A nanobody against an ACT domain-containing protein

The starting design is a nanobody that lays its CDR3 loop along a strand and a neighbouring helix of an ACT domain-containing protein from an unclassified Gemmatimonadota bacterium. All structures and binding effects here come from computation, not experiment.

Target: MKQARTVTVRLEEELLTLGRACGVLRRHNLPIRDFAVVSNGHPGTWKLSCVIEAEDAALKGLVLQINNVIGVRETTVTPSFLSEVS

Starting nanobody: QVQLQESGGGLVQAGSSLRLACAATGSFDRILMSGWYRQAPGKQRGMVAIIYSDGDPIYADSVKGRFTISRDNAKNTVYLQMNSLKPEDTATYYCHAIYETPPPGGYRIRQYWGQGTQVTVSS

Structure prediction before any mutation:
Amino acid sequence: MKQARTVTVRLEEELLTLGRACGVLRRHNLPIRDFAVVSNGHPGTWKLSCVIEAEDAALKGLVLQINNVIGVRETTVTPSFLSEVS
Amino acid sequence: QVQLQESGGGLVQAGSSLRLACAATGSFDRILMSGWYRQAPGKQRGMVAIIYSDGDPIYADSVKGRFTISRDNAKNTVYLQMNSLKPEDTATYYCHAIYETPPPGGYRIRQYWGQGTQVTVSS
Repeated sequence: MKQARTVTVRLEEELLTLGRACGVLRRHNLPIRDFAVVSNGHPGTWKLSCVIEAEDAALKGLVLQINNVIGVRETTVTPSFLSEVS
Repeated sequence: QVQLQESGGGLVQAGSSLRLACAATGSFDRILMSGWYRQAPGKQRGMVAIIYSDGDPIYADSVKGRFTISRDNAKNTVYLQMNSLKPEDTATYYCHAIYETPPPGGYRIRQYWGQGTQVTVSS
């Protein structure tokens, strides 16, 4: 069952690390919306966020591959609810 | 909040055996994957062996039949038994682990690396 999930990746503040994480996203070729990268006030790291609509197994596989990238610290997956925007 | 500590490296003669251990300490949620990677001078860090929580071990072709990965869940320790060591096995060996922390409404995945242990195999 496909569901929209918010994926948040905390990674080291280095373009090579970001590029490798984006490479994983590209290779998995899942539908992505609301892609953003921000500093978010945490020294030395960036926060990459996006919304991905996929089967749970496909999303879990993507997240595991992101966490094989040296410099990725953490990936959080949460439900994506439009009605909770305030 | 997991720390990985490798042990068991050293200098040995070709044909010898070594057993590496990687003990995990800190808060533990569900382990998804444990593994060993290695990096020789001038080369990229590469997979040696990995074991998923629900799968068979996977080995690099260069170590199949000589190396065995295993995990002791009670001790939160992953081992690499290295037999019939060759000079080309000389490298810094790194422990790697991926954990899942289930926050409310989702999940969180973090990866951890040890600082590395040197294995040197002389001919």

Numbering is sequential along each chain, not by an antibody scheme. Binder Tyr107 and Ile109 pair their backbones with target strand residues Val77 and Thr75, while binder Arg108 and Arg110 form salt bridges with Glu74. On the target helix, Leu64 meets binder Leu32 and Ile98, and Lys60 pairs with binder Glu100. Framework residues Arg45 and Trp113 rest against the target's Ile70. Each round alters the parent sequence, the best design so far.

The first round, I109L in CDR3, is predicted to be neutral. Leucine keeps the backbone hydrogen bond to target Thr75 and the contact with Val63, trading Lys60 and Asn67 for Leu64. One aliphatic fit apparently replaces another, and the parent stays.

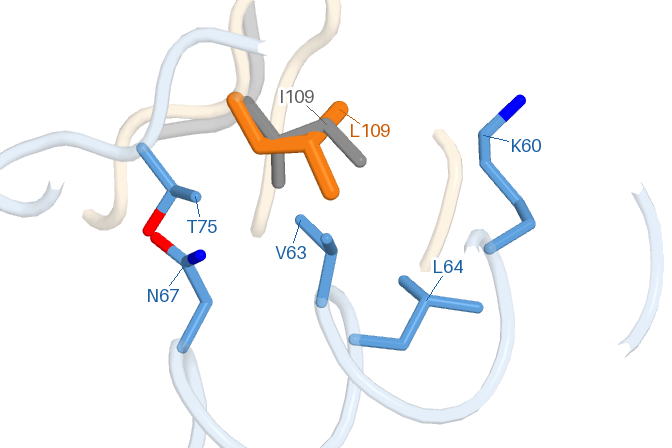
I109L, with the old side chain gray, the new one orange, and target Lys60, Val63, Leu64, Asn67 and Thr75 blue. Throughout, dashed lines are the polar contacts of just the one model drawn; a bond that most other predictions lack is treated as absent in the text.

R108P, next door, ranks lower. Arginine bonds to target Glu74 and Thr76, whereas the proline variant cannot be placed reliably. Proline removes those side-chain bonds and may distort the paired backbone.

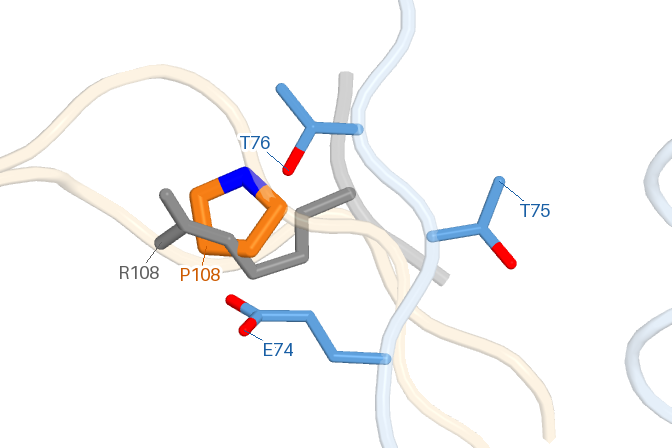
R108P beside target Glu74, Thr75 and Thr76.

I98M, early in CDR3, leaves predicted binding about the same. Isoleucine lies against target Leu64 and Asn67, and methionine shifts to Asn67 and Asn68. A flexible nonpolar chain seems an adequate stand-in, but is not adopted.

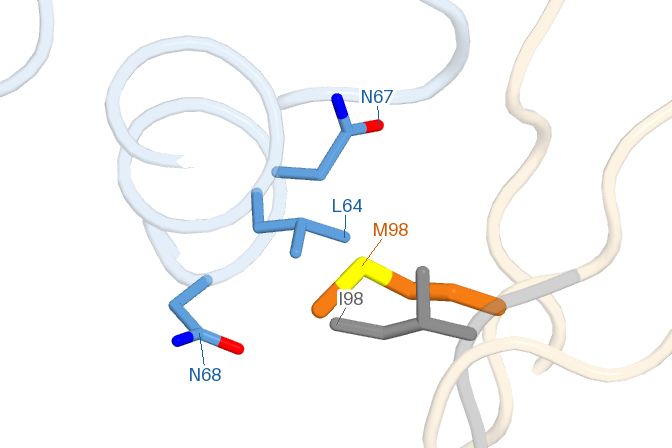
I98M with target Leu64, Asn67 and Asn68.

G106A is predicted to impair binding. This CDR3 glycine only grazes target Val77, Thr78 and Pro79, and the variant has no dependable pose. Such light contacts do not explain the loss.

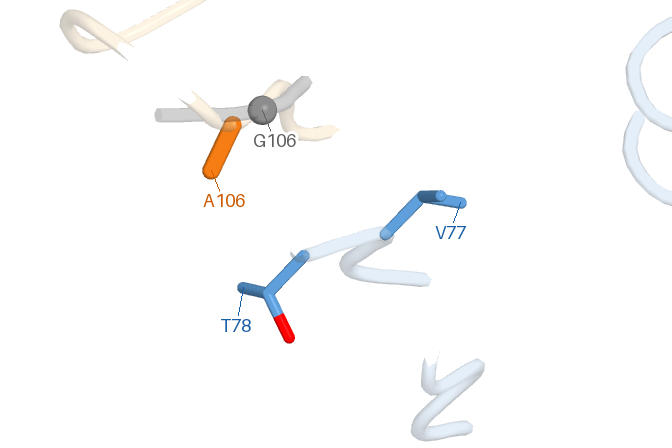
G106A near target Val77 and Thr78.

The substitution I109K is predicted to be deleterious. Its pose is uncertain, but a positive charge probably sits poorly where isoleucine touched the target's nonpolar Val63 and positive Lys60.

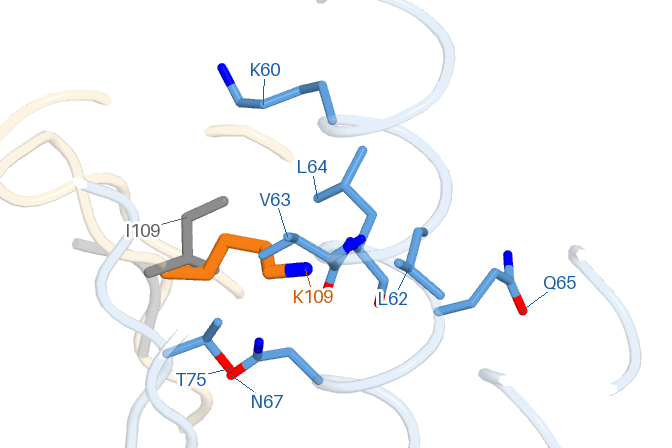
I109K laid onto the parent's pose, among target Lys60, Val63, Leu64, Asn67 and Thr75.

R108W is predicted to weaken binding, and no clear pose emerges. Tryptophan cannot reproduce arginine's salt bridge to target Glu74, and its bulky ring may suit this polar strand surface badly.

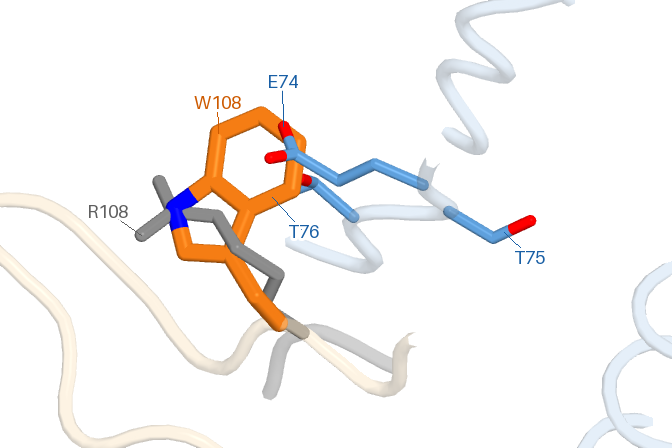
R108W laid onto the parent's pose, beside target Glu74, Thr75 and Thr76.

I109V ranks higher and enters the parent sequence. Valine retains target Val63, Asn67 and the backbone bond to Thr75, giving up only Lys60. Since it gains no contact, the likely advantage is an easier fit for a smaller side chain that keeps the β-branching favoured in strands.

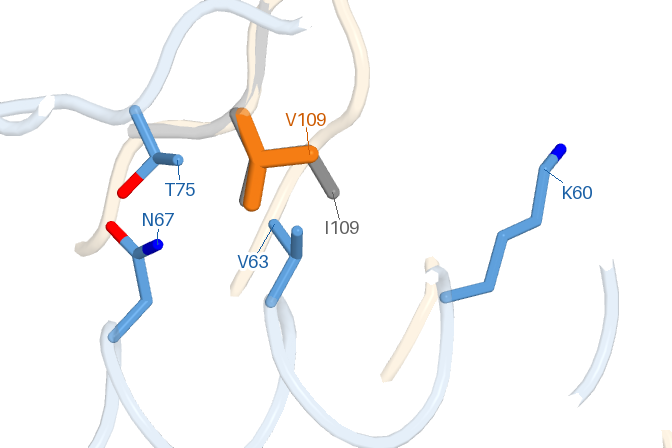
I109V with target Lys60, Val63, Asn67 and Thr75.

The next round combines Y52Q in CDR2 with Y107F in CDR3, and is predicted to diminish binding. In the parent, Tyr52 merely brushes target Leu64 and Gln65, while Tyr107 lies against Lys60 and Val77. The variant's placement is unresolved, and this round cannot apportion the loss.

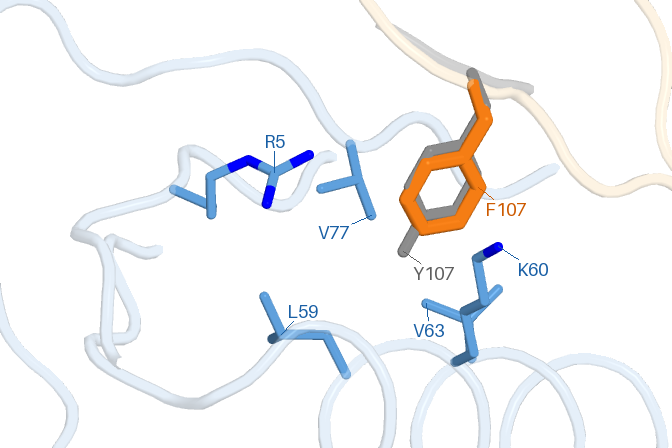
Y107F with target Arg5, Leu59, Lys60, Val63 and Val77.

For R30T in CDR1, the predicted effect is neutral. Threonine removes a positive charge near target Lys60 and makes no lasting contact itself. That repulsion evidently costs little, and the parent keeps arginine.

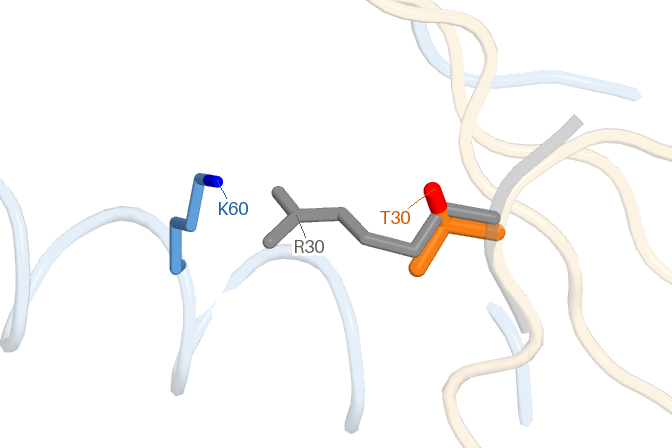
R30T near target Lys60.

Together, V109L and R110L rank far lower, with no trustworthy pose. The pair gives up valine's fit against target Val63 and Asn67 as well as Arg110's salt bridge to Glu74. Leucine was tolerated at 109 earlier, which casts suspicion on the lost charge, although R110L is not tested alone.

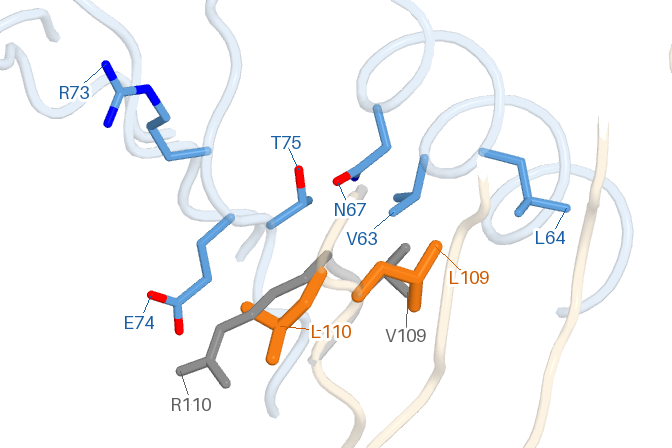
V109L and R110L with target Val63, Leu64, Asn67, Arg73, Glu74 and Thr75.

I98D is predicted to impair binding severely. The variant cannot be positioned with confidence, but a carboxylate next to target Leu64 would plausibly lose hydrophobic contact and be costly to strip of water.

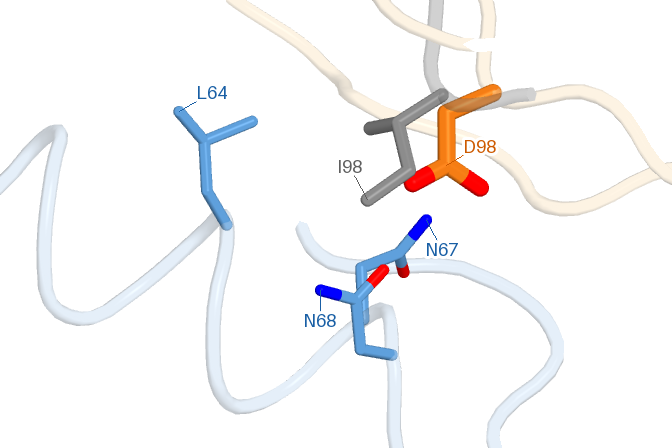
I98D facing target Leu64, Asn67 and Asn68.

Pairing I98S with R108A is predicted to be strongly deleterious, and leaves the pose undetermined. Serine offers little to cover target Leu64, and alanine cannot form arginine's salt bridge with Glu74. Either change, or both, could be responsible.

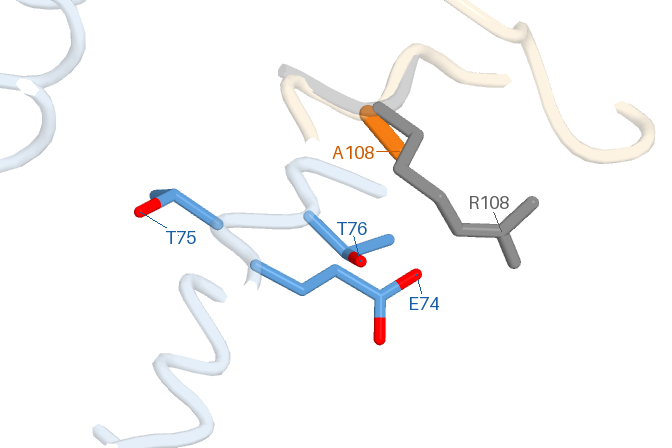
R108A beside target Glu74, Thr75 and Thr76.

Y107F, now alone, ranks lower, so it could account for the earlier loss alongside Y52Q. Only a hydroxyl is removed from the ring that meets target Lys60 and Val77, yet no reliable pose results. Some polarity may help here, though the parent's contacts show no partner for the hydroxyl.

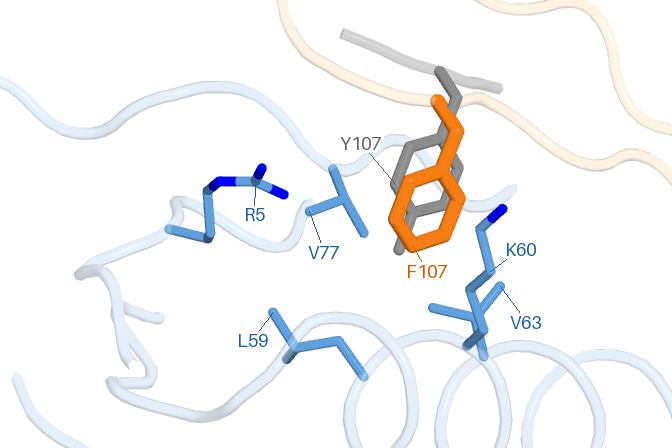
Y107F alone, with target Arg5, Leu59, Lys60, Val63 and Val77.

Y107W with V109H ranks about level with the parent, which is retained. Tryptophan adds target Asp56 and Leu59 to tyrosine's contacts, histidine touches Val63 and hydrogen-bonds to Asn67, and both keep their backbone pairing. Meanwhile, binder Glu100 loses its salt bridge to Lys60 and Ile98 leaves Leu64, so gains and losses may cancel.

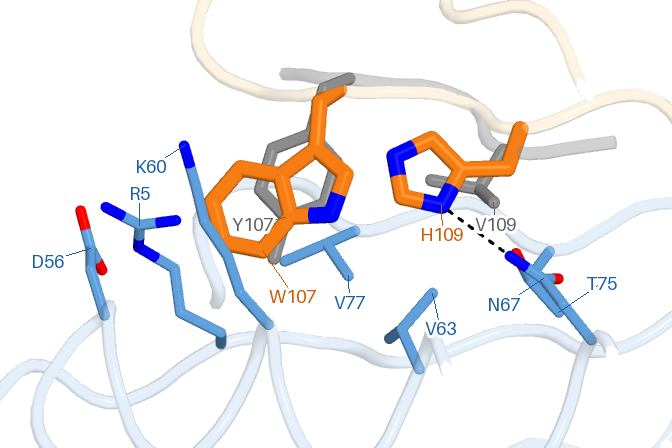
Y107W and V109H with target Asp56, Lys60, Val63, Asn67, Thr75 and Val77.

G106H is predicted to be neutral and is not carried forward. Where glycine hardly reached the strand, histidine touches target Thr76 and hydrogen-bonds to Thr78, though binder Tyr107 slips away from Lys60. The earlier loss with alanine is therefore unlikely to reflect simple lack of room.

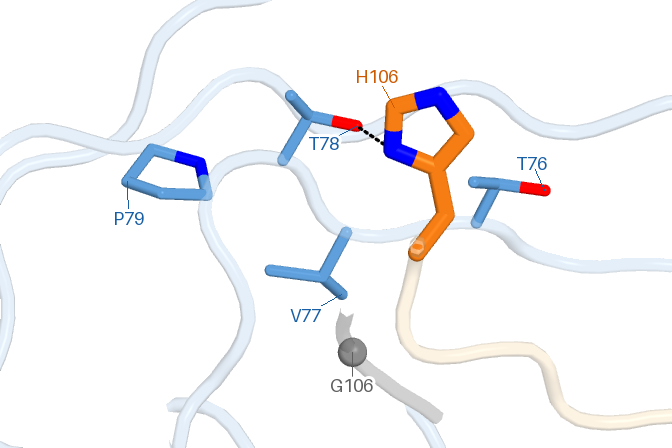
G106H along target Thr76, Val77, Thr78 and Pro79.

Q111P, late in CDR3, is predicted to boost binding greatly and joins the parent sequence. Glutamine hydrogen-bonded to the target backbone at Asn67, Val69 and Val72. Proline instead nestles against Asn67, Val72 and Arg73, and binder Tyr52 gains a hydrogen bond to Gln65. The ring may fit the junction of helix and strand while stiffening the loop, outweighing the lost bonds.

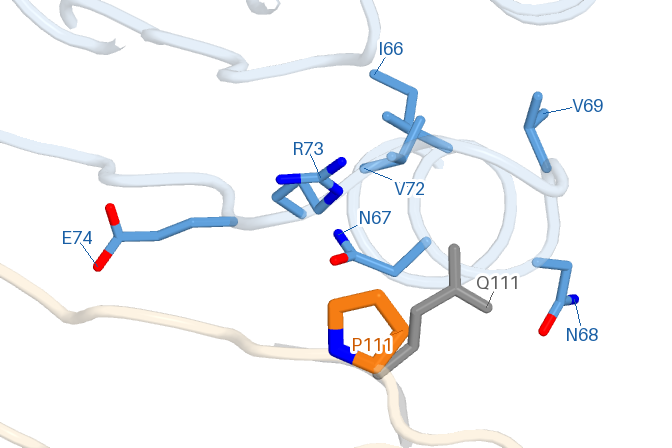
Q111P among target Asn67, Val69, Val72 and Arg73.

P103L and R108T, both in CDR3, are together predicted to improve binding, and both are kept. Leucine just reaches target Thr76, where proline had no stable contact. Threonine gives up the salt bridge but still touches Glu74 and hydrogen-bonds to Thr76, while binder Tyr52 loses its bond to Gln65. A polar, strand-favouring residue may suit 108, but neither substitution can be credited alone.

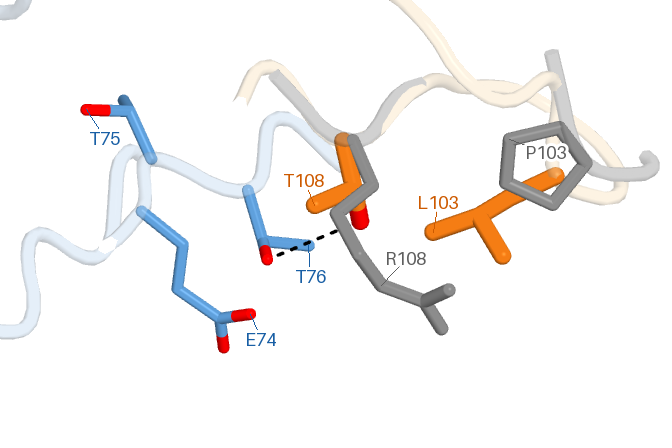
R108T and P103L with target Glu74, Thr75 and Thr76.

I98Y is predicted to weaken binding sharply. Tyrosine keeps isoleucine's contacts with target Leu64 and Asn67 and adds hydrogen bonds to Asn68 and the Leu64 backbone. However, binder Trp113 loses contact with Ile70, suggesting that the large ring shifts the nanobody off its seat.

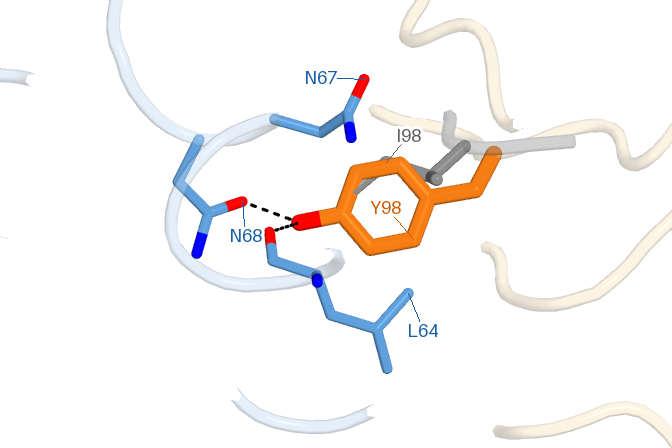
I98Y against target Leu64, Asn67 and Asn68.

The best design overall carries P103L, R108T, I109V and Q111P. It ranks far higher than the start, and its modelled interface is confident.

Final nanobody: QVQLQESGGGLVQAGSSLRLACAATGSFDRILMSGWYRQAPGKQRGMVAIIYSDGDPIYADSVKGRFTISRDNAKNTVYLQMNSLKPEDTATYYCHAIYETPLPGGYTVRPYWGQGTQVTVSS

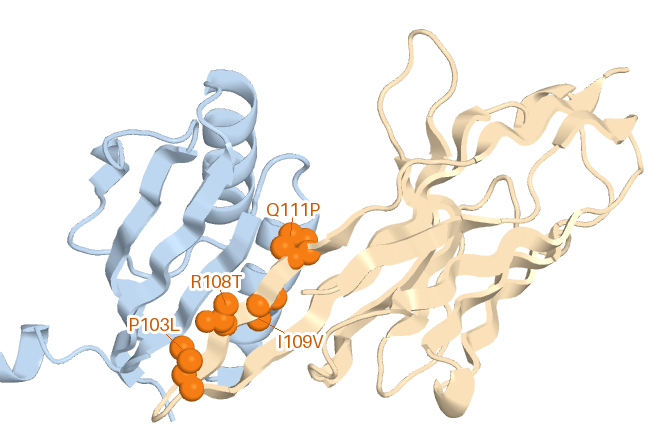
The final complex, with the target pale blue, the binder pale orange and the substituted side chains as orange spheres.

Against this target, the predictions favor a CDR3 whose backbone pairs with Val77 and Thr75 through binder positions 107 and 109. Position 107 prefers tyrosine to phenylalanine, and 109 does best with a compact valine against target Val63. Polar side chains suit the strand's Glu74 and Thr76: arginine at 110, and arginine or threonine at 108, the latter tested only with Leu103. Proline at 111, against target Asn67, Val72 and Arg73, gives the largest predicted gain from a single substitution.

On the helix side, the predictions favor a medium-sized nonpolar residue at binder position 98, near target Leu64 and Asn67. The best design also keeps Glu100 paired with target Lys60, and its framework against Ile70. Substitutions to avoid are aspartate or tyrosine at 98, alanine at 106, proline or tryptophan at 108, and lysine at 109. Added hydrogen bonds alone do not ensure better predicted binding; fit within the existing pose appears to matter more.